Designing a minibinder against an archaeal prefoldin subunit

A lone phenylalanine was the only aromatic residue in the binding site on prefoldin subunit beta from the DPANN group, a helical surface of mostly polar, charged and aliphatic side chains. All structures here were modeled, so every effect on binding is a prediction and none a measurement.

Target sequence: MENISPEVVQEMQVLEQNLQNILMQKQAFSLELNEVINAMNEASKSEGDIYKIVGQVMLKSNKDSIVKELEEKKKIAEIRIVSMEKQEALLESKAKELREEGRKQLLDKKE

Starting binder, 92 residues: MKNEKFFEEFIEQILEDIKEDIEIYKKKGGKYKEELDKLEELYRELKSLLKEFRESVKKSKNGDFKPSPKFNIRVLSVLAEYQELMKNLRNQ

Predicted structure:
């Protein structure tokens, strides 16, 4: 197998970009998850009418519909966070492998 | 060392994520047709890469197959395109 140092460097650069994007998305879904949990708690405490804001308009809604929508959002966010943690772990393992391969290439070159 | 398991798991996880996003945005109606078309394209491309990987593993001697840097970059580039698309959708 031909060993091309510039391609390994490029692979690492693209890998790091992916890791940064995963971190950003994980943070976004974590914030959404917190907002959804807080909204579900407030809806469960409500004894009166529930309203939702659509753009600049406040519309009357019902508790069951809102809770169902929030539960779906919660499930999606939780699944995404788990998926992003798995992707992050796999890419970090690959990063370790690339760093070790680069070190080995330097050692082989001296021989 | 165990590149076969890493790549299969990694690609399969991304395929599941893309498939789920396709379902989510289909439910949101025709407003997202361009984004759905792009997600379908990325899904097909990644599935083709998975097939290419699996065929290479079958042809290799047991346990030592290591994908080239060029192959790895192709996979990571699809992921980057998918992440950028979803970042833009999430910011709406």
């Amino acid at each position: 197998m031909e060993n091309i140092s510039p391609e390994v460097v490029q692979e690492m650069q693209v890998l790091e970009q992916n890791l940064q994007n995963i971190l950003m998305q994980k943070q976004a879904f974590s914030l959404e998850l917190n907002e959804v949990i807080n909204a579900m708690n407030e809806a469960s405490k409500s004894e009166g009418d529930i309203y939702k804001i659509v753009g600049q308009v406040m519309l009357k809604s019902n508790k069951d519909s809102i809770v169902k929508e929030l539960e779906e959002k919660k499930k999606i966010a939780e699944i995404r966070i788990v998926s992003m943690e798995k992707q992050e772990a796999l890419l970090e393992s690959k990063a370790k492998e690339l760093r070790e391969e680069g070190r080995k290439q330097l050692l082989d070159k001296k021989e | 060392m165990k590149n076969e398991k890493f790549f299969e798991e990694f690609i399969e996880q991304i395929l599941e994520d893309i498939k789920e996003d396709i379902e989510i945005y289909k439910k949101k109606g025709g407003k997202y047709k361009e984004e759905l078309d792009k997600l379908e394209e990325l899904y097909r491309e990644l599935k083709s890469l998975l097939k290419e990987f699996r065929e290479s593993v079958k042809k290799s001697k047991n346990g030592d197959f290591k994908p080239s840097p060029k192959f790895n970059i192709r996979v990571l580039s699809v992921l980057a395109e998918y992440q950028e698309l979803m970042k833009n959708l999430r910011n709406q």

Two binder helices made most of the starting contacts. Helix 1 ran along the target from K94 to I76, while helix 3 stretched from target E7 to F29 and E32. Each trial applied mutations to the incumbent, the best binder so far, and was compared with it.

Trial 1, I14P/Q83E, scored below the incumbent. In helix 1, proline packed against target Q87, which isoleucine had only grazed. In helix 3, glutamate lost the glutamine's hydrogen bond to target N21, though it lay against N21 and I22 and made a backbone hydrogen bond with Q25. Proline disrupts helices, which may have outweighed the new contacts.

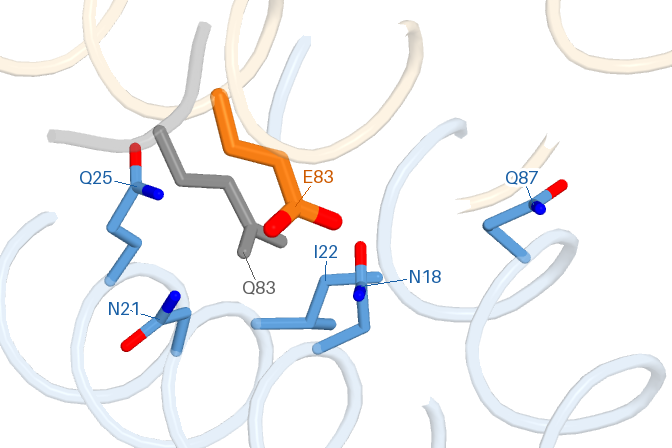
Q83E near target N21, I22 and Q25, with the old side chain gray, the new one orange and target residues blue. Throughout, dashed lines are the polar contacts of just the one model drawn; the text goes by what most predictions agree on, which may be fewer bonds.

In trial 2, I14Q/P67L came out far behind in the prediction. The model could not place this binder with confidence, leaving no contacts to interpret. Binder I14 had only brushed target Q87, and loop residue P67 had no steady partner, so they may have mattered for the binder's own shape.

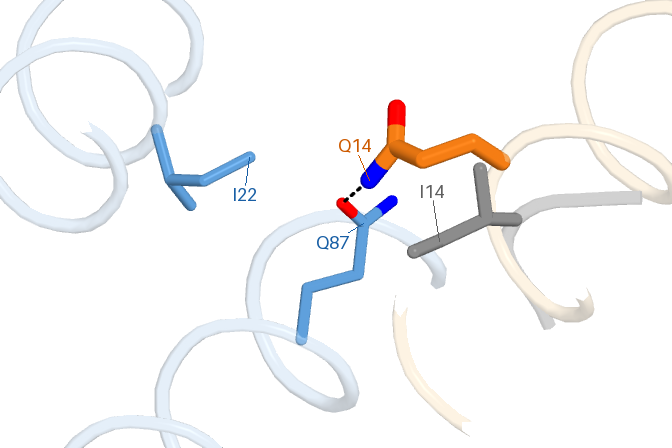
I14Q with target I22 and Q87.

F6M/K27D, in trial 3, scored about level with the incumbent. Both sites lay in helix 1. Methionine kept the phenylalanine's packing on target L90 but not on K94, and position 27 had no steady target contact with either charge. The starting design stayed.

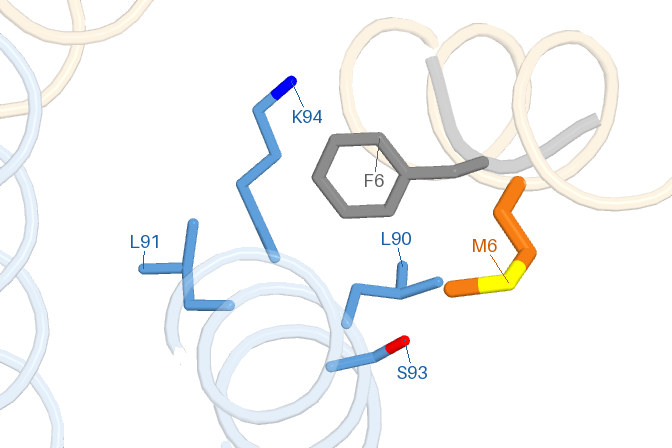
F6M beside target L90, L91 and K94.

Trial 4 introduced I24Q/S68A and scored far below the incumbent. Binder I24 had rested on target I76, whereas the polar glutamine only skimmed I76 and E72. The pose shifted, and binder K70 lost its salt bridge to target E7. Since loop position 68 had no steady contact in either form, the lost hydrophobic pairing was a plausible cause.

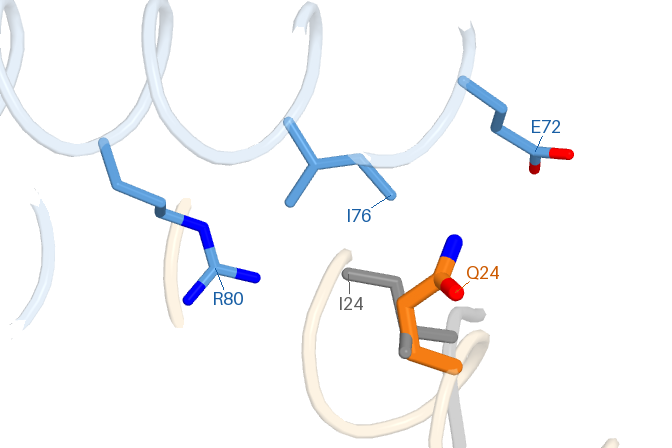
I24Q near target E72, I76 and R80.

With K27R/Q83N, trial 5 came out ahead in the prediction. Arginine at 27, like lysine, found no steady partner. The shorter amide at 83 traded the hydrogen bond to target N21 for one to Q87 and a backbone hydrogen bond with Q25, linking two target helices. Binder I14 and L79 now packed on target Q87, and binder L76 on target L91. This suggested a closer fit owed to asparagine, although it was not tested alone. Both mutations were carried forward.

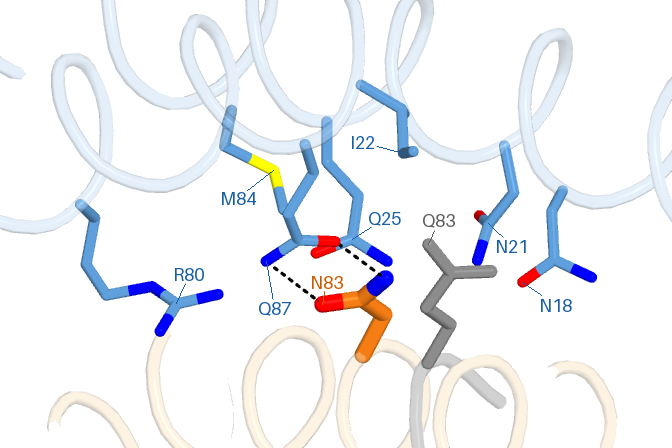
Q83N among target N21, Q25 and Q87.

Trial 6, F10Q/L79Q, came out behind the new incumbent. Binder F10 had covered target L90 and L91, but glutamine made only a backbone hydrogen bond with target Q87. At binder position 79, packing on Q87 gave way to a hydrogen bond with target N18. Hydrogen bonds that water could equally supply were probably poor compensation for lost packing.

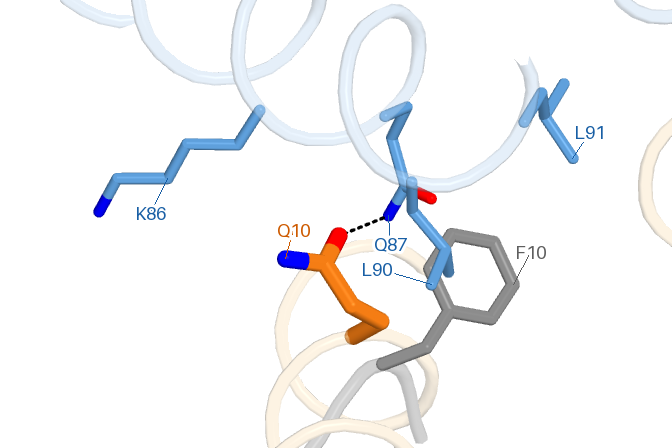
F10Q near target Q87, L90 and L91.

L36V/G63P left the prediction essentially unchanged in trial 7. Neither position, one in helix 2 and one in a loop, steadily touched the target before or after. The mutations were not kept.

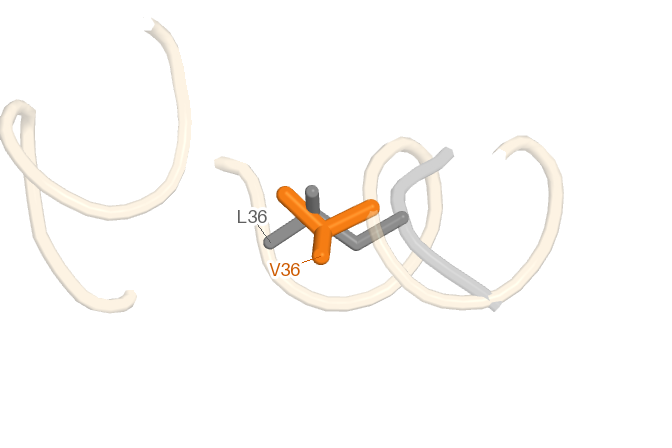
L36V, with no target residue close enough to draw.

In trial 8, F10Y/K66H scored far below the incumbent. Tyrosine still covered target L90 and L91 and also reached Q87, but histidine lost the salt bridge from binder loop residue K66 to target E101. Binder P69 also came away from target V8 and E11. The missing charge pair or an awkwardly placed hydroxyl could each have been responsible.

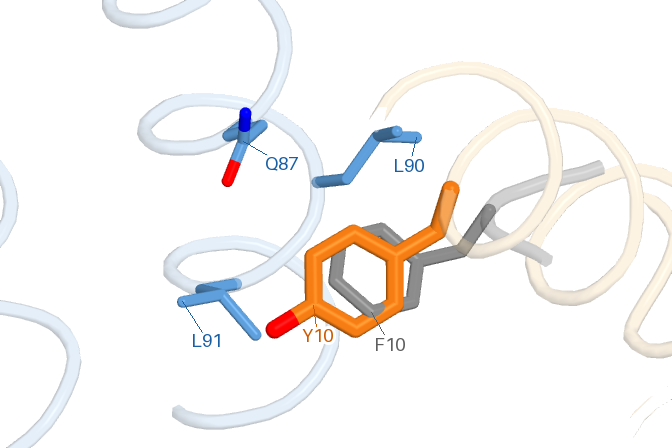
F10Y against target Q87, L90 and L91.

Trial 9 tested N3T/I14S, which came out behind in the prediction. Threonine, in the binder's opening loop, gained a hydrogen bond to target E97. Serine hydrogen-bonded to target Q87 where isoleucine had packed. The pose moved and binder L79 also left Q87, suggesting that a small polar group could not replace nonpolar bulk there.

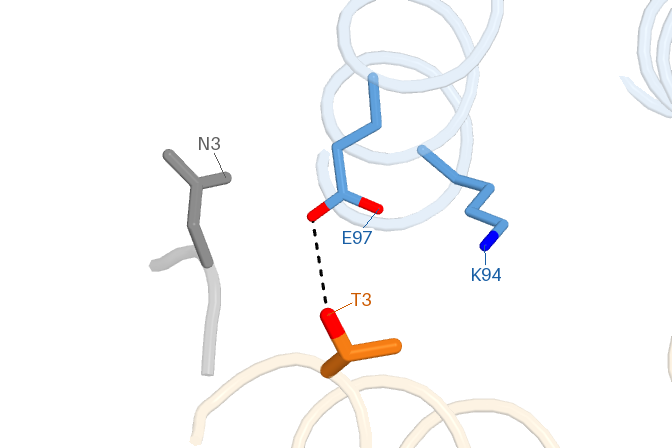
N3T near target K94 and E97, with the old binder laid onto the new pose.

Y82A/M86G, trial 10, scored far below the incumbent. Both helix 3 residues had engaged target R80, tyrosine through a hydrogen bond and methionine through packing. Alanine made no steady contact and glycine hardly any. Arginine offers a polar tip and a nonpolar stem, and losing partners for both probably hurt, as might placing flexible glycine in a helix.

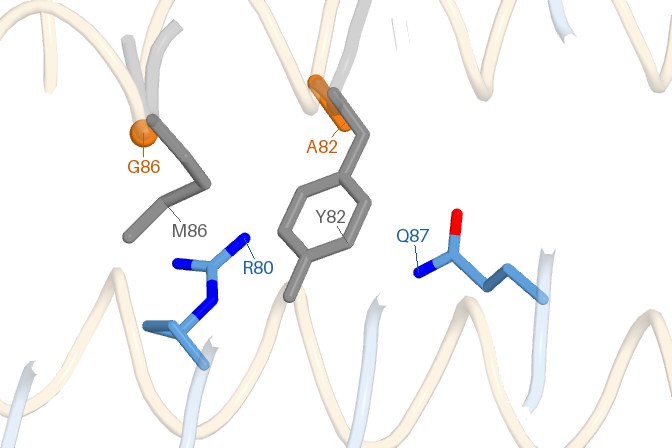
Y82A/M86G with target R80 and Q87.

Trial 11, F6M/D17E, finished roughly even with the incumbent. Binder F6 touched the target only lightly in this design, and methionine merely grazed target S93. The longer acid at 17 in helix 1 kept its hydrogen bond to target S83, packed against it and added a bond to Q87. The extra contacts brought no evident gain, and the incumbent stayed.

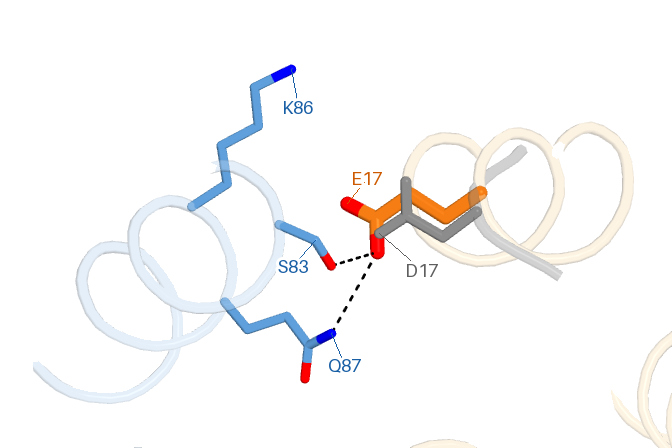
D17E beside target S83, K86 and Q87.

In trial 12, D17S/K87L scored below the incumbent. Serine preserved the hydrogen bond to target S83, and leucine in helix 3 packed on target Q25 as lysine had. Binder P69 lost target V8 and binder L79 lost target Q87, but the contacts at the mutated sites did not explain the drop.

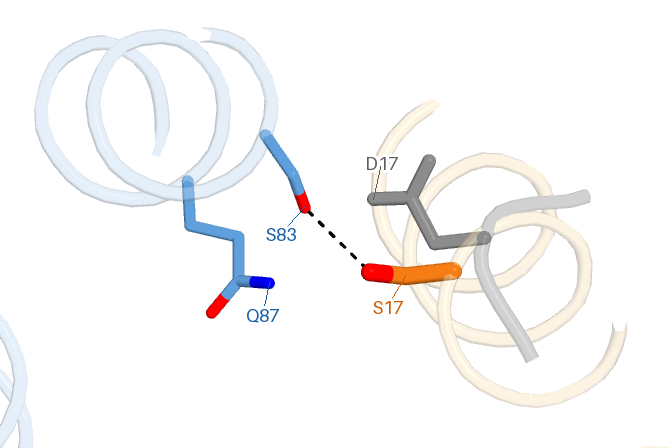
D17S near target S83 and Q87.

A80L/M86E came out far behind in trial 13. Leucine pressed against target Q17 and N18, where alanine had scarcely reached N18. Glutamate exchanged the methionine's packing on target R80 for a salt bridge. Meanwhile binder L76 and L79 lost their hold on target L91 and Q87. Added bulk may have displaced helix 3, or the charge pair may have been worth less than the packing.

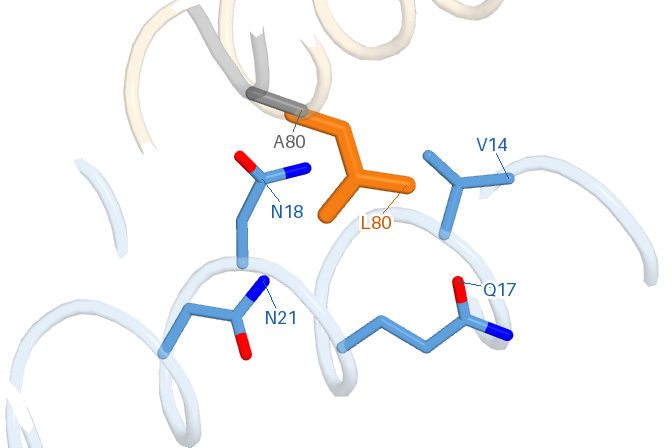
A80L with target V14, Q17, N18 and N21.

Trial 14 combined I14A/D17E and scored far below the incumbent. Alanine lost the packing on target Q87, while glutamate made the same contacts with target S83 and Q87 as in trial 11. Because D17E had been tolerated there, alongside F6M, the loss of isoleucine was the likelier cause.

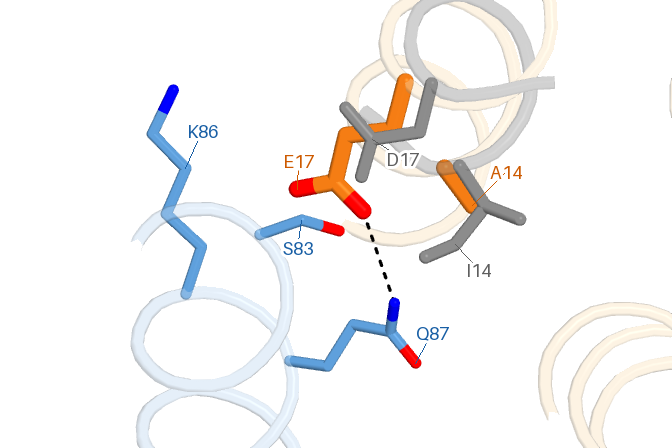
I14A/D17E near target S83, K86 and Q87.

For trial 15, N72S/N83Q came out behind in the prediction. Serine in helix 3 kept both the hydrogen bond and the packing with target E11. Glutamine at 83 returned to target N21, giving up the bonds with Q25 and Q87, and the packing of binder I14 and L76 on target Q87 and L91 disappeared. This reversal of much of trial 5 supported a preference for the shorter amide.

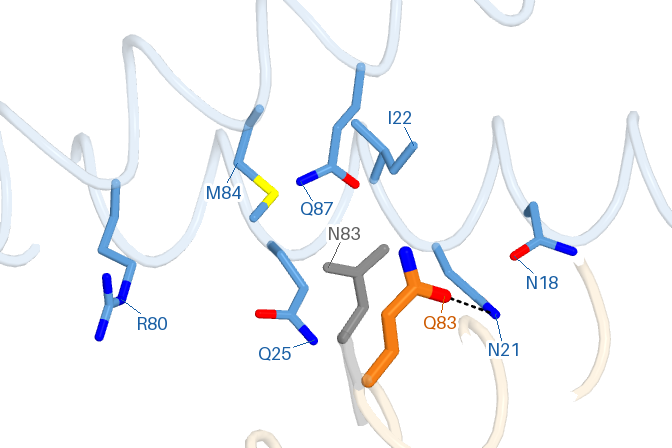
N83Q among target N21, Q25 and Q87.

Trial 16, N83V/R90I, scored far below the incumbent. Valine lay against target N21 and Q25 but had no side-chain group to bond with Q87. Isoleucine, late in helix 3, kept the arginine's contact with target F29 and lost its salt bridge to E32. Either missing polar link could have mattered.

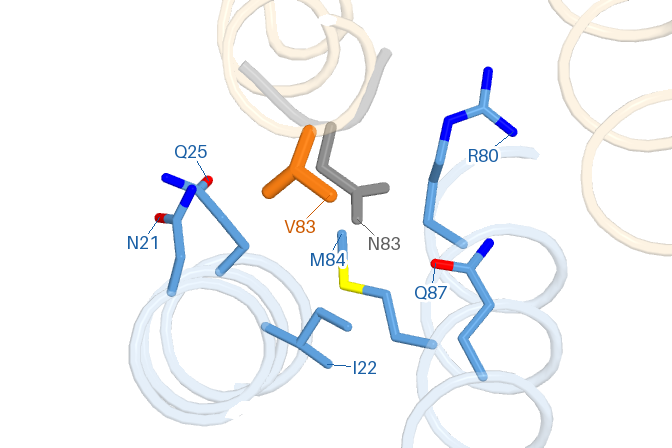
N83V with target N21, Q25 and Q87.

K66D/N83D came out far behind in trial 17, and the model found no reliable placement for it. Aspartate at 66 put a negative charge where lysine had paired with target E101. At 83 it kept asparagine's shape but removed the side chain's hydrogen-bond donor. Both were plausible liabilities, though no contacts could confirm either.

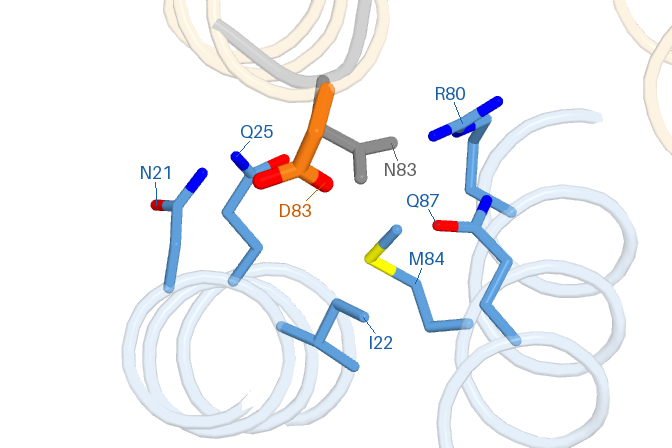
N83D near target Q25 and Q87, with the variant laid onto the earlier design's pose.

In trial 18, I24F/L79T scored below the incumbent. Phenylalanine still packed on target I76, but threonine lost the leucine's contact with target Q87 and only brushed N18. Binder N83 also lost its bonds with target Q25 and Q87, hinting that L79 helped seat this part of helix 3.

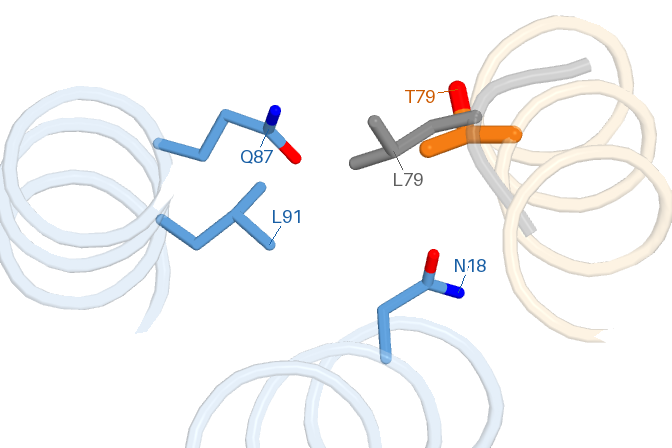
L79T with target N18, Q87 and L91.

Trial 19 brought F10L/K87D, which scored above the incumbent. Leucine kept the contact with target L90 and gave up L91, which binder F6 took over. Aspartate packed on target Q25 as lysine had. The smaller hydrophobic residue may have let helix 1 settle better, but the two mutations were not separated. Both were kept.

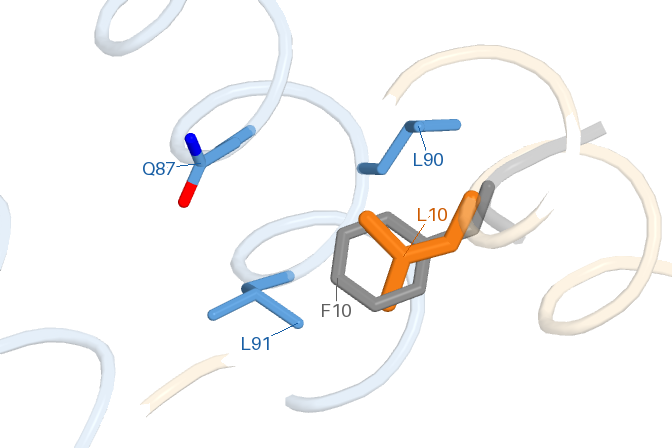
F10L beside target Q87, L90 and L91.

That design was the overall best. Carrying K27R/Q83N and F10L/K87D, it came out far ahead of the start in the prediction, with a confidently modeled interface.

Final binder: MKNEKFFEELIEQILEDIKEDIEIYKRKGGKYKEELDKLEELYRELKSLLKEFRESVKKSKNGDFKPSPKFNIRVLSVLAEYNELMDNLRNQ

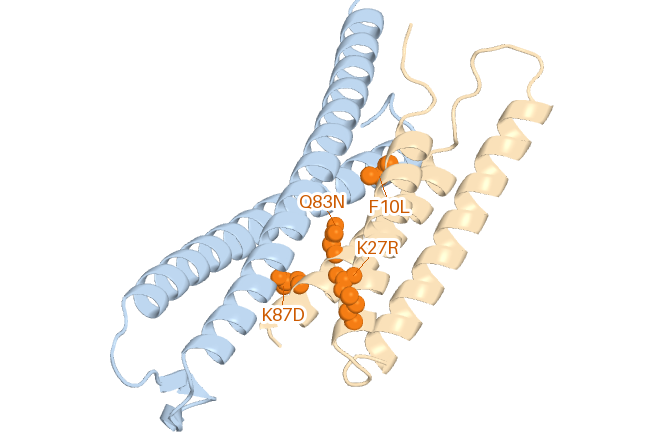
The whole final complex, with the target pale blue, the binder pale orange and side chains that differ from the start shown as orange spheres.

Since mutations came in pairs, preferences at single positions remained inferences. Along helix 1, the predictions favored hydrophobic side chains at binder positions 6 and 10 against target L90 and L91, isoleucine at 14 against target Q87, and a nonpolar residue at 24 against target I76. An acid at binder 17 suited target S83. Along helix 3, they favored leucine at 79 and asparagine at 83, both meeting target Q87, a small residue at 80, and tyrosine at 82 with methionine at 86 on target R80. Binder P69, N72, I73 and L76 held the target stretch from E7 to L15. The best designs also kept binder K66 opposite target E101 and binder R90 beside target F29 and E32.

The predictions disfavored variants that shrank I14 or L79, made I24 polar, put glutamine or tyrosine at binder position 10, stripped the packing from target R80, or removed the positive charge at binder 66 or 90. Added hydrogen bonds and salt bridges did not rescue such designs. What the modeled interface favored was snug packing, including against the stems of polar target residues, with a few polar groups of the proper length.